# Mutations in an antibody Fv designed against the Streptococcus arginine repressor

The target was the arginine repressor from Streptococcus: MEDALIMLKPVQNQVILKTLPGLTQSFGSILDSMQLVEITATVCGDDTCLIICKDNETAVKCFEHLCYYTPPFFFCNE

The starting antibody Fv, numbered sequentially along each chain, was: VH: QVQLVQSGAEVKKPGESVKVSCKASGYTYTGYKMHWVRQAPGQGLEWMGWILIYSGLKQYNEKFKGRVTITADKSTSTAYMELSSLRSEDTAVYYCARYTESGSYWGQGTTVTVSS VL: DIQMTQSPSSLSASVGDRVTITCKASQNILEFLAWYQQKPGKAPKLLISSATNLQSGVPSRFSGSGSGTDFTLTISSLQPEDFATYFCQQLLITPVTFGQGTKVEIK

Folding the sequences together gives this model.
């Protein structure tokens, strides 16, 4: 009955993107098309991407940009 | 159960402003965006913007930028949408909505009538 | 902005008919499309999420298919209570956009 949360959360110099299994590559492609300067690198598994920024302040800015552009149903875990 | 309860119907004159409220209950997480969507009589749905109730982070549809103000009161889990410089074309039912991966929740709608 | 083009704009059908409504996105929206039913004076009711996922309490005669840009809502055997307007919604990016709607009338 309970569906897995799709969410964004800033942690230190990173933004964690949790998705449903199988959607991670699609969102990775969307992230690449946005060409956000805040993103240094991404590491994606099956249901999680780690979005690496240069520092904590940049990660918060990245998180806000992603919340702004992500699908309307994403949980933005501030 | 998530419930979105909106304020009552409004009748306004051109040039005035209207402020519609949307109170969320039965939902403890404020990380989901609260959206505003309107529907003119006999017309389709039109997205106006969203707010994160807790932080106040928000986005507006450019079509309404300068006329729409979306705010929230996190202590009451209430979002507000204010539309200024009303025109007859703003006559519509205004909905708040919250989307999740698996569903959507809509307020009952608030009818705003703009007439001279 | 992503435009959603829905067809037909209206249709008339008999109870028991198979009804097909299409929605075309102006760009790839993956599977992030929802279908709604709306009756006069009521808020939209979600039927299908993520293009194919039937919502709890929605009759199994409703189904959704498609991905990318071309999406279809099917009612396999139309019932009297299915008289309503149906519309699609893309949920990939903001601004959130909707199809113009399809009015289904029962003969």
């Amino acid at each position: 009955m309970e569906d897995a949360l799709i969410m964004l959360k800033p942690v230190q110099n990173q933004v964690i993107l949790k998705t449903l299994p199988g959607l991670t590559q699609s969102f990775g492609s969307i992230l690449d098309s946005m060409q956000l300067v805040e993103i240094t690198a991404t590491v994606c598994g099956d249901d999680t991407c780690l979005i690496i920024c240069k520092d904590n302040e940049t990660a918060v800015k990245c998180f806000e940009h992603l919340c702004y552009y992500t699908p309307p149903f994403f949980f933005c875990n501030e | 159960q998530v419930q979105l309860v909106q304020s009552g119907a409004e009748v306004k004159k051109p040039g005035e402003s209207v402020k519609v409220s949307c109170k969320a209950s039965g939902y403890t997480y404020t990380g989901y965006k609260m959206h505003w969507v309107r529907q003119a009589p006999g017309q389709g749905l039109e997205w106006m913007g969203w707010i994160l109730i807790y932080s106040g982070l928000k986005q507006y549809n450019e079509k309404f930028k300068g006329r729409v103000t979306i705010t929230a009161d996190k202590s009451t889990s209430t979002a507000y949408m204010e539309l200024s410089s009303l025109r007859s074309e703003d006559t519509a039912v205004y909905y708040c909505a919250r989307y999740t991966e698996s569903g959507s929740y809509w307020g009952q709608g608030t009818t705003v009538t703009v007439s001279s | 902005d992503i435009q959603m083009t829905q067809s037909p704009s209206s249709l008339s059908a008999s109870v028991g008919d198979r009804v097909t409504i299409t929605c075309k996105a102006s760009q790839n929206i993956l599977e992030f499309l929802a279908w709604y039913q709306q009756k006069p004076g009521k808020a939209p009711k979600l039927l299908i999420s993520s293009a194919t996922n039937l919502q709890s309490g929605v009759p199994s005669r409703f189904s959704g298919s498609g991905s990318g840009t071309d999406f279809t809502l099917t009612i396999s055997s139309l019932q009297p209570e299915d008289f309503a307007t149906y519309f699609c919604q893309q949920l990939l990016i903001t601004p959130v956009t909707f199809g113009q709607g399809t009015k289904v009338e029962i003969k």

Structures and outcomes alike were computed, not measured, with each mutation judged by a prediction model's interface score.

## Heavy-chain E101L

The first candidate, heavy-chain E101L in CDR-H3, was predicted to stabilize the complex. The glutamate had lain against target I6 and F73, neither of which could compensate its charge. Leucine kept both contacts and also reached target L20, although heavy-chain L57 lost its contact with target E64. A nonpolar side chain probably suited this hydrophobic patch better than a carboxylate, which is costly to strip of water. The mutation was carried forward.

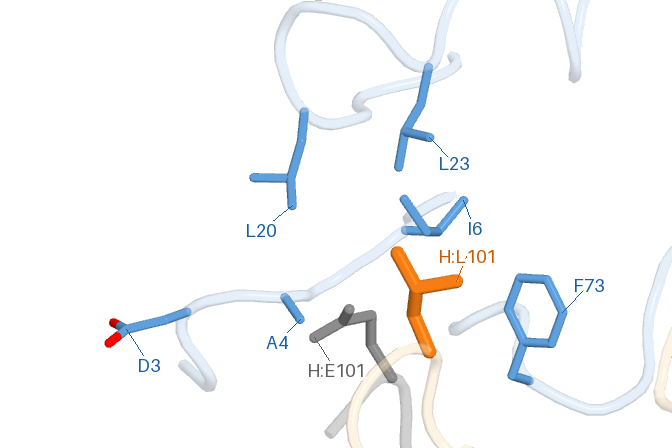
Heavy-chain E101L is shown with the old side chain in gray, the new one in orange, and target D3, A4, I6, L20, L23 and F73 in blue. The close-ups each come from a single predicted structure, whose polar contacts are dashed; the text counts only contacts that most of the models share.

## Heavy-chain S102N

At the next CDR-H3 position, heavy-chain S102N was superior by the score and was also retained. Serine had made no consistent contact, and asparagine only grazed the target loop of E2, D3 and A4. More changed around it: heavy-chain T100 settled against target D3, and heavy-chain Y105 formed a hydrogen bond to the same aspartate. Heavy-chain L57 regained target E64, while heavy-chain K33 lost a hydrogen bond to the backbone of target T70. The benefit may have come from a better fit of the whole loop against the target's polar N-terminus.

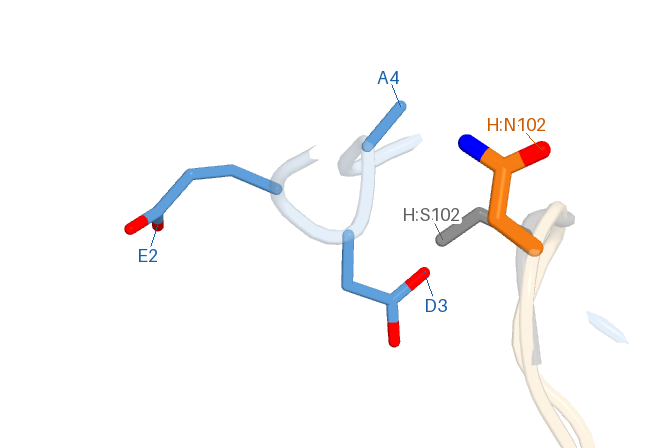
Heavy-chain S102N is shown beside target E2, D3 and A4.

## Heavy-chain L101M

Heavy-chain L101M was predicted to destabilize the complex relative to the best design so far, so leucine stayed. Methionine preserved the contacts with target I6 and F73 and added target A4, and light-chain F32 gained target L23. However, the hydrogen bond from heavy-chain Y105 to target D3 disappeared. Hydrophobicity alone was evidently not enough, and the branched, less flexible leucine may have fitted the patch more closely.

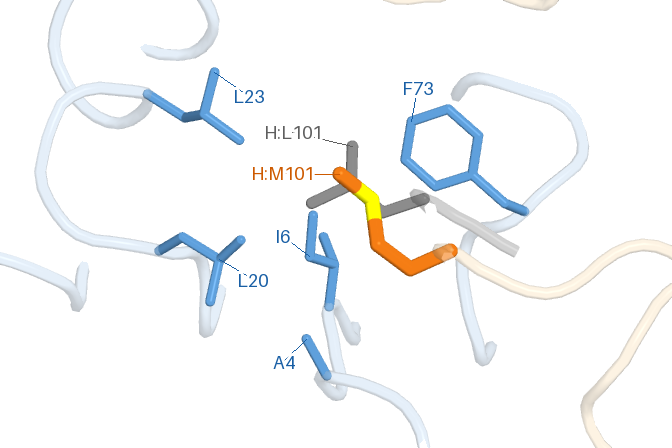
Heavy-chain L101M is shown among target A4, I6, L20, L23 and F73.

## Heavy-chain G31N

In CDR-H1, heavy-chain G31N was far inferior by the score and was discarded. Glycine had formed a backbone-to-backbone hydrogen bond with C76, in a strand of the target. Asparagine kept that bond and added contact with target F75, while heavy-chain Y32 lost target F74. These small changes hardly accounted for the penalty. Glycine may have allowed a close approach or a backbone conformation that was strained by adding a side chain.

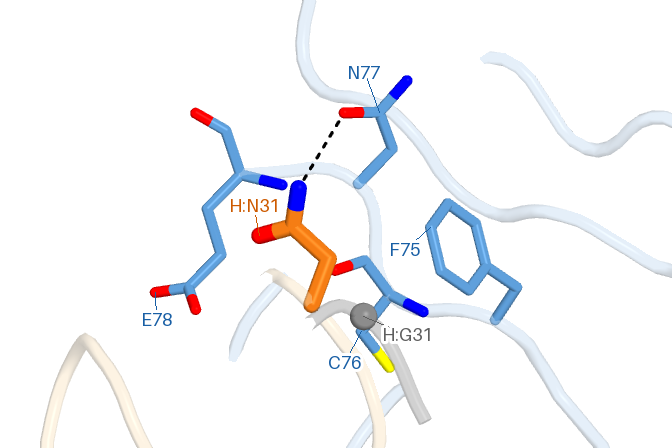
Heavy-chain G31N is shown next to target F75, C76, N77 and E78.

## Heavy-chain Y54R and light-chain I93R

Together, heavy-chain Y54R in CDR-H2 and light-chain I93R in CDR-L3 were predicted to stabilize the complex, and both entered the best design so far. The tyrosine had lacked a consistent contact, and its replacement just reached target E78. The isoleucine had brushed target Y69 and P72, whereas its replacement brushed only P72. Heavy-chain Y32 lost target F74. Added positive charge might have complemented this acidic target, but no salt bridge appeared, and neither mutation could be credited separately.

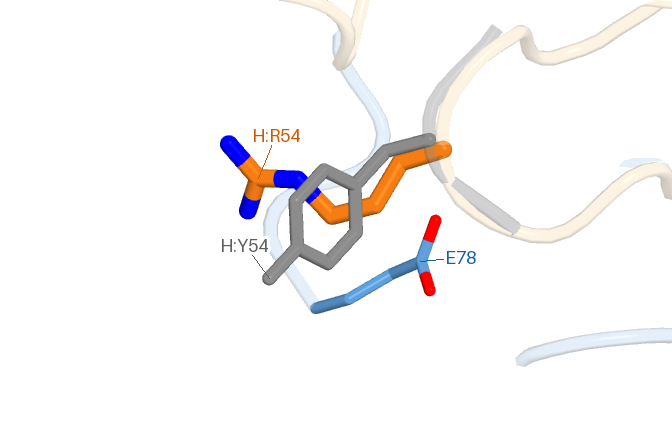
Heavy-chain Y54R is shown near target E78.

## Heavy-chain G31I and L57I

The candidate combining heavy-chain G31I and L57I proved inferior by the score and was not kept. Isoleucine at position 31 lay against target F75 and N77 but gave up the backbone hydrogen bond to target C76. At position 57, in CDR-H2, isoleucine touched target E64 as leucine had. Heavy-chain T100 gained target F75, and heavy-chain Y32 lost target L5. The missing hydrogen bond was a plausible cause, although the two mutations were not separated.

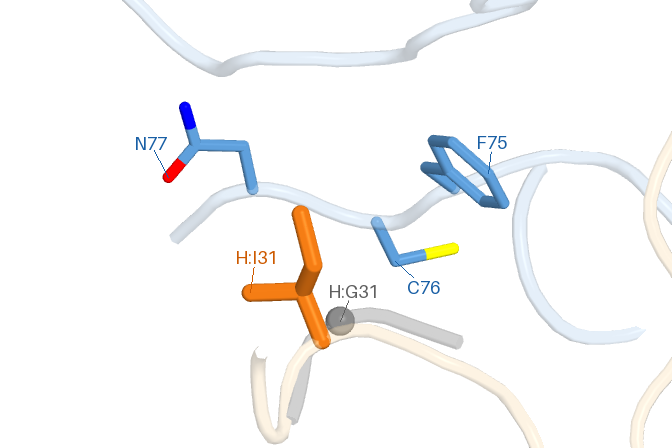
Heavy-chain G31I is shown against target F75, C76 and N77.

## Heavy-chain L52A

A large destabilization was predicted for heavy-chain L52A in CDR-H2, and it was rejected. Leucine had rested on target C76, whereas alanine was too short to hold any contact. Heavy-chain S55 also lost its hydrogen bond to target E78, and heavy-chain Y32 lost target L5. New contacts, including a hydrogen bond from heavy-chain R54 to target N77, did not compensate. Leucine probably both covered the nonpolar cysteine and helped seat the surrounding loop.

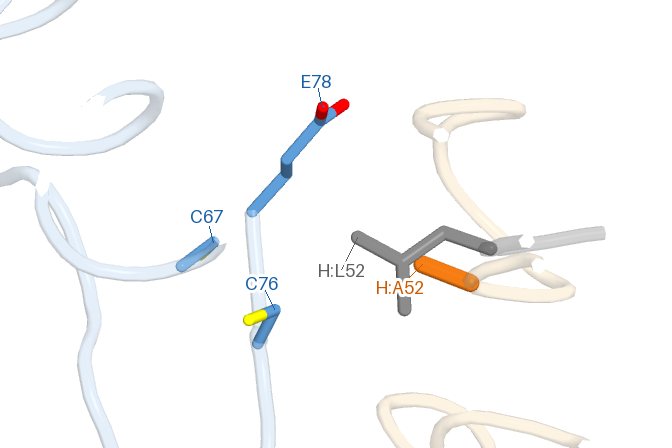
Heavy-chain L52A is shown with target C67, C76 and E78.

## Heavy-chain Y99R and L101Y

Heavy-chain Y99R and L101Y, both in CDR-H3, gave a candidate that was far inferior by the score, and neither was adopted. Arginine kept the tyrosine's contact with target F73 and added a salt bridge to target E2. At position 101, leucine had by now been nestled against target I6, L23 and F73, but tyrosine only skimmed target D3, L5 and F73. The salt bridge did not rescue the pair. Poorer filling of the hydrophobic patch or a charge beside F73 could each have contributed.

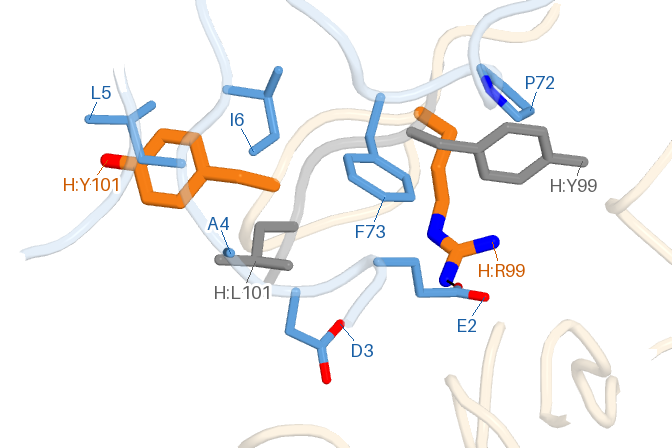
Heavy-chain Y99R and L101Y are shown with target E2, D3, A4, L5, I6, P72 and F73.

## Heavy-chain L52E

Heavy-chain L52E was predicted to destabilize the complex severely and was set aside. Glutamate retained leucine's contact with target C76, touched target F75 and formed a hydrogen bond to the C76 backbone, but the antibody shifted on the target. Heavy-chain K33 and H35 found new backbone partners at target F74 and P72, respectively. Meanwhile, the hydrogen bonds from heavy-chain G31 to target C76 and from heavy-chain S55 to target E78 broke. Accommodating a charge at this nonpolar site appeared to cost the original arrangement.

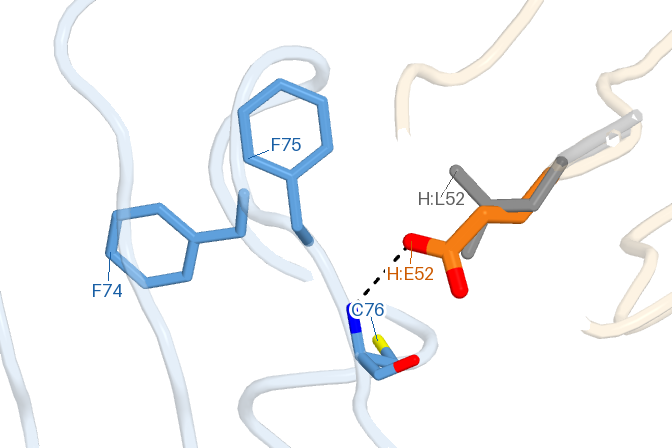
Heavy-chain L52E is shown with target F74, F75 and C76, with the old binder laid onto the new pose.

## Heavy-chain W50L

By the score, heavy-chain W50L in CDR-H2 was greatly inferior, so tryptophan remained. Its broad ring system had covered C67 and Y68 on a target helix, and leucine held neither. Heavy-chain S55 and L57 also lost their respective target partners, E78 and E64, although heavy-chain K33 gained hydrogen bonds to target T70 and the backbone of target P71. The smaller side chain presumably could not span the gap to the helix, loosening the rest of CDR-H2.

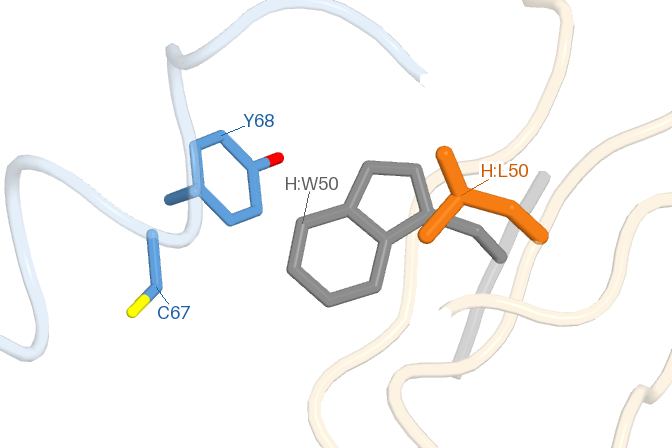
Heavy-chain W50L is shown facing target C67 and Y68.

## Heavy-chain L52V and Y99N

The pairing of heavy-chain L52V and Y99N was predicted to be strongly destabilizing and went no further. The original residues had contacted target C76 and F73, respectively. The candidate could not be placed reliably on the target, so its new contacts were unknown. Shrinking two packing residues at once may have removed too much support, but their shares of the loss could not be determined.

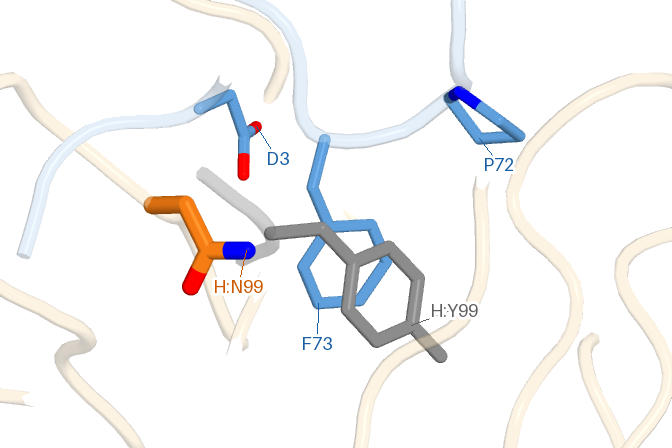
Heavy-chain Y99N is shown with target D3, P72 and F73.

## Heavy-chain S55N

With heavy-chain S55N in CDR-H2, the candidate was inferior to the best design so far by the score, and serine was kept. Asparagine maintained the hydrogen bond to target E78 and added packing against it. Heavy-chain R54 also gained a hydrogen bond to target N77, and light-chain L30 gained contact with target S26. The contacts did not explain the decline, a reminder that more contacts need not mean a better fit.

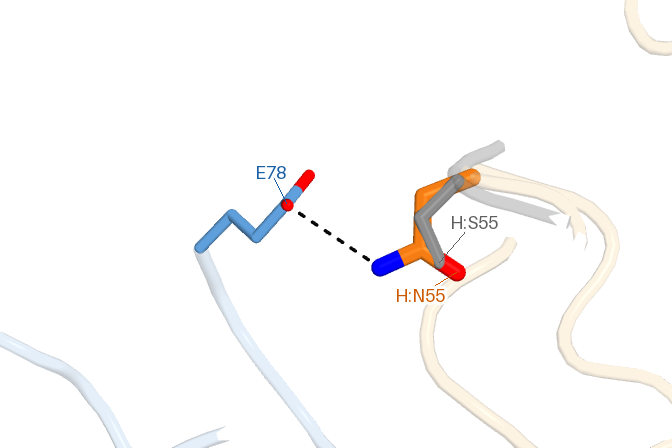
Heavy-chain S55N is shown beside target E78.

## Heavy-chain L57V

Shortening another CDR-H2 residue through heavy-chain L57V was predicted to destabilize the complex, and the mutation was dropped. Leucine had leaned on E64 in the target helix, but valine made no lasting contact. A glutamate offers nonpolar methylene groups as well as a charge, and valine, one carbon shorter than leucine, probably fell short of them.

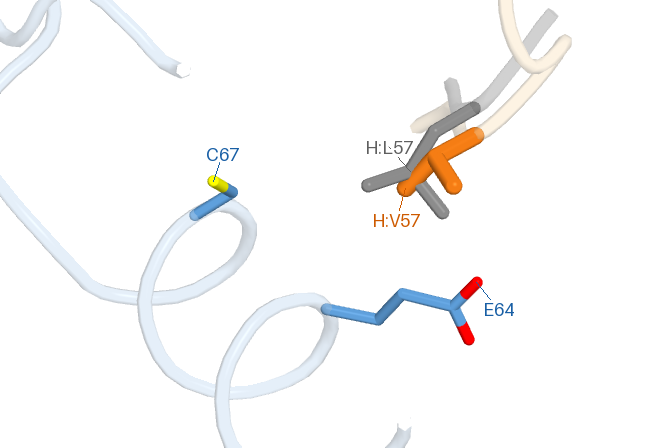
Heavy-chain L57V is shown near target E64 and C67.

## Heavy-chain Y99L

Heavy-chain Y99L came out inferior by the score, leaving tyrosine in place. The tyrosine had packed against target F73, whereas leucine made only glancing contact with target P72 and F73. Around target P72, heavy-chain K33 and light-chain T94 gained contact as light-chain V96 lost it. Heavy-chain T100 also lost its hydrogen bond to target D3. An aromatic ring seemed to provide a reach and a flat surface that leucine lacked.

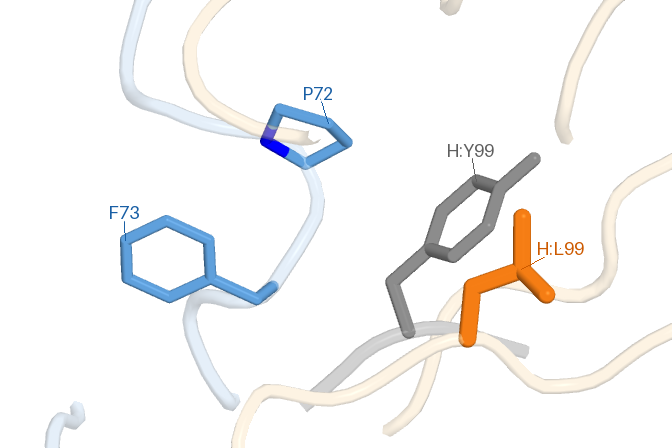
Heavy-chain Y99L is shown with target P72 and F73.

## Heavy-chain G31V

For heavy-chain G31V, the prediction was a marked destabilization of the complex, and glycine was retained. Valine kept the backbone hydrogen bond to target C76 and added contact with target N77, while heavy-chain Y32 lost target L5. As with asparagine, the bond survived in a much poorer candidate. Every replacement tried here accompanied a decline, which suggested that glycine's small size or conformational freedom mattered beyond the bond itself.

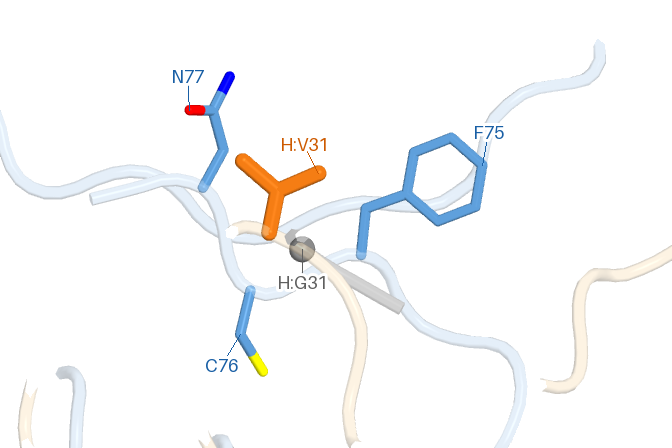
Heavy-chain G31V is shown next to target F75, C76 and N77.

## Light-chain L92D

In CDR-L3, light-chain L92D was inferior by the score and was not carried forward. Leucine had made a hydrophobic contact with I30 on a target helix. Aspartate lost it and only brushed target P71 and P72. A short, charged side chain was probably a poor match for these nonpolar neighbors.

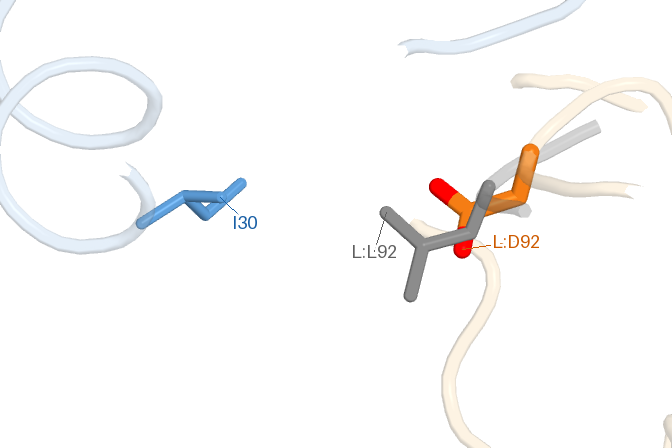
Light-chain L92D is shown with target I30.

## Heavy-chain T100I and L101N

Heavy-chain T100I and L101N in CDR-H3 were together predicted to destabilize the complex substantially, and both were rejected. Threonine had touched target D3 and formed a hydrogen bond to it, whereas isoleucine, lacking a hydroxyl, merely grazed target F73. Asparagine at position 101 contacted target L5 and I6 but lost leucine's contacts with target L23 and F73. The pair reversed the loop's pattern of polar and nonpolar residues, and either mismatch could have been costly.

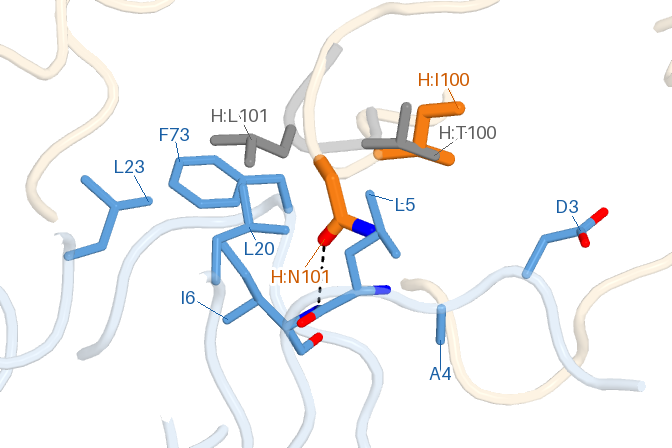
Heavy-chain T100I and L101N are shown among target D3, A4, L5, I6, L20, L23 and F73.

## The resulting design

The best design overall carried heavy-chain Y54R, E101L and S102N together with light-chain I93R. It was far superior to the starting antibody by the score, although its interface was predicted with only moderate confidence.

Its sequence was: VH: QVQLVQSGAEVKKPGESVKVSCKASGYTYTGYKMHWVRQAPGQGLEWMGWILIRSGLKQYNEKFKGRVTITADKSTSTAYMELSSLRSEDTAVYYCARYTLNGSYWGQGTTVTVSS VL: DIQMTQSPSSLSASVGDRVTITCKASQNILEFLAWYQQKPGKAPKLLISSATNLQSGVPSRFSGSGSGTDFTLTISSLQPEDFATYFCQQLLRTPVTFGQGTKVEIK

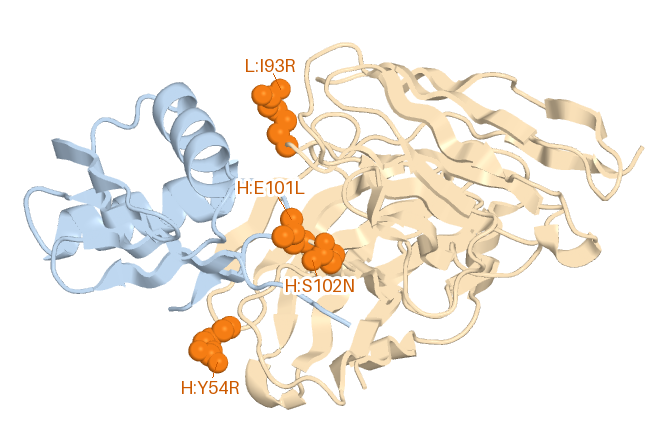
The whole final complex is shown with the target in pale blue, the binder in pale orange, and the side chains that differ from the start as orange spheres.

## What the target asked of a binder

The predictions favored well-fitted nonpolar side chains around target P72 and F73. Leucine was preferred at heavy-chain position 101, against target I6, L23 and F73, and tyrosine at heavy-chain position 99. Heavy-chain H35 and light-chain F32, L91 and V96 completed this cluster, though they were never varied. Nearby, light-chain position 92 favored leucine over aspartate against target I30.

Along the target's C-terminal helix and strand, the predictions favored a large aromatic residue at heavy-chain position 50 over target C67 and Y68. They also favored leucines at heavy-chain positions 52 and 57, facing target C76 and E64, and glycine at heavy-chain position 31, where the two backbones met.

Polar residues were favored at the acidic margins. In the final model, heavy-chain N102 formed a hydrogen bond to the backbone of target E2, heavy-chain T100 and Y105 to target D3, and heavy-chain S55 to target E78. Arginines at heavy-chain position 54 and light-chain position 93 were supported only as a pair.

The changes to avoid, according to the predictions, were shortening the packing residues, placing carboxylates against nonpolar surfaces, and adding a side chain at heavy-chain position 31. New hydrogen bonds or a salt bridge did not rescue candidates in which this underlying fit was disturbed.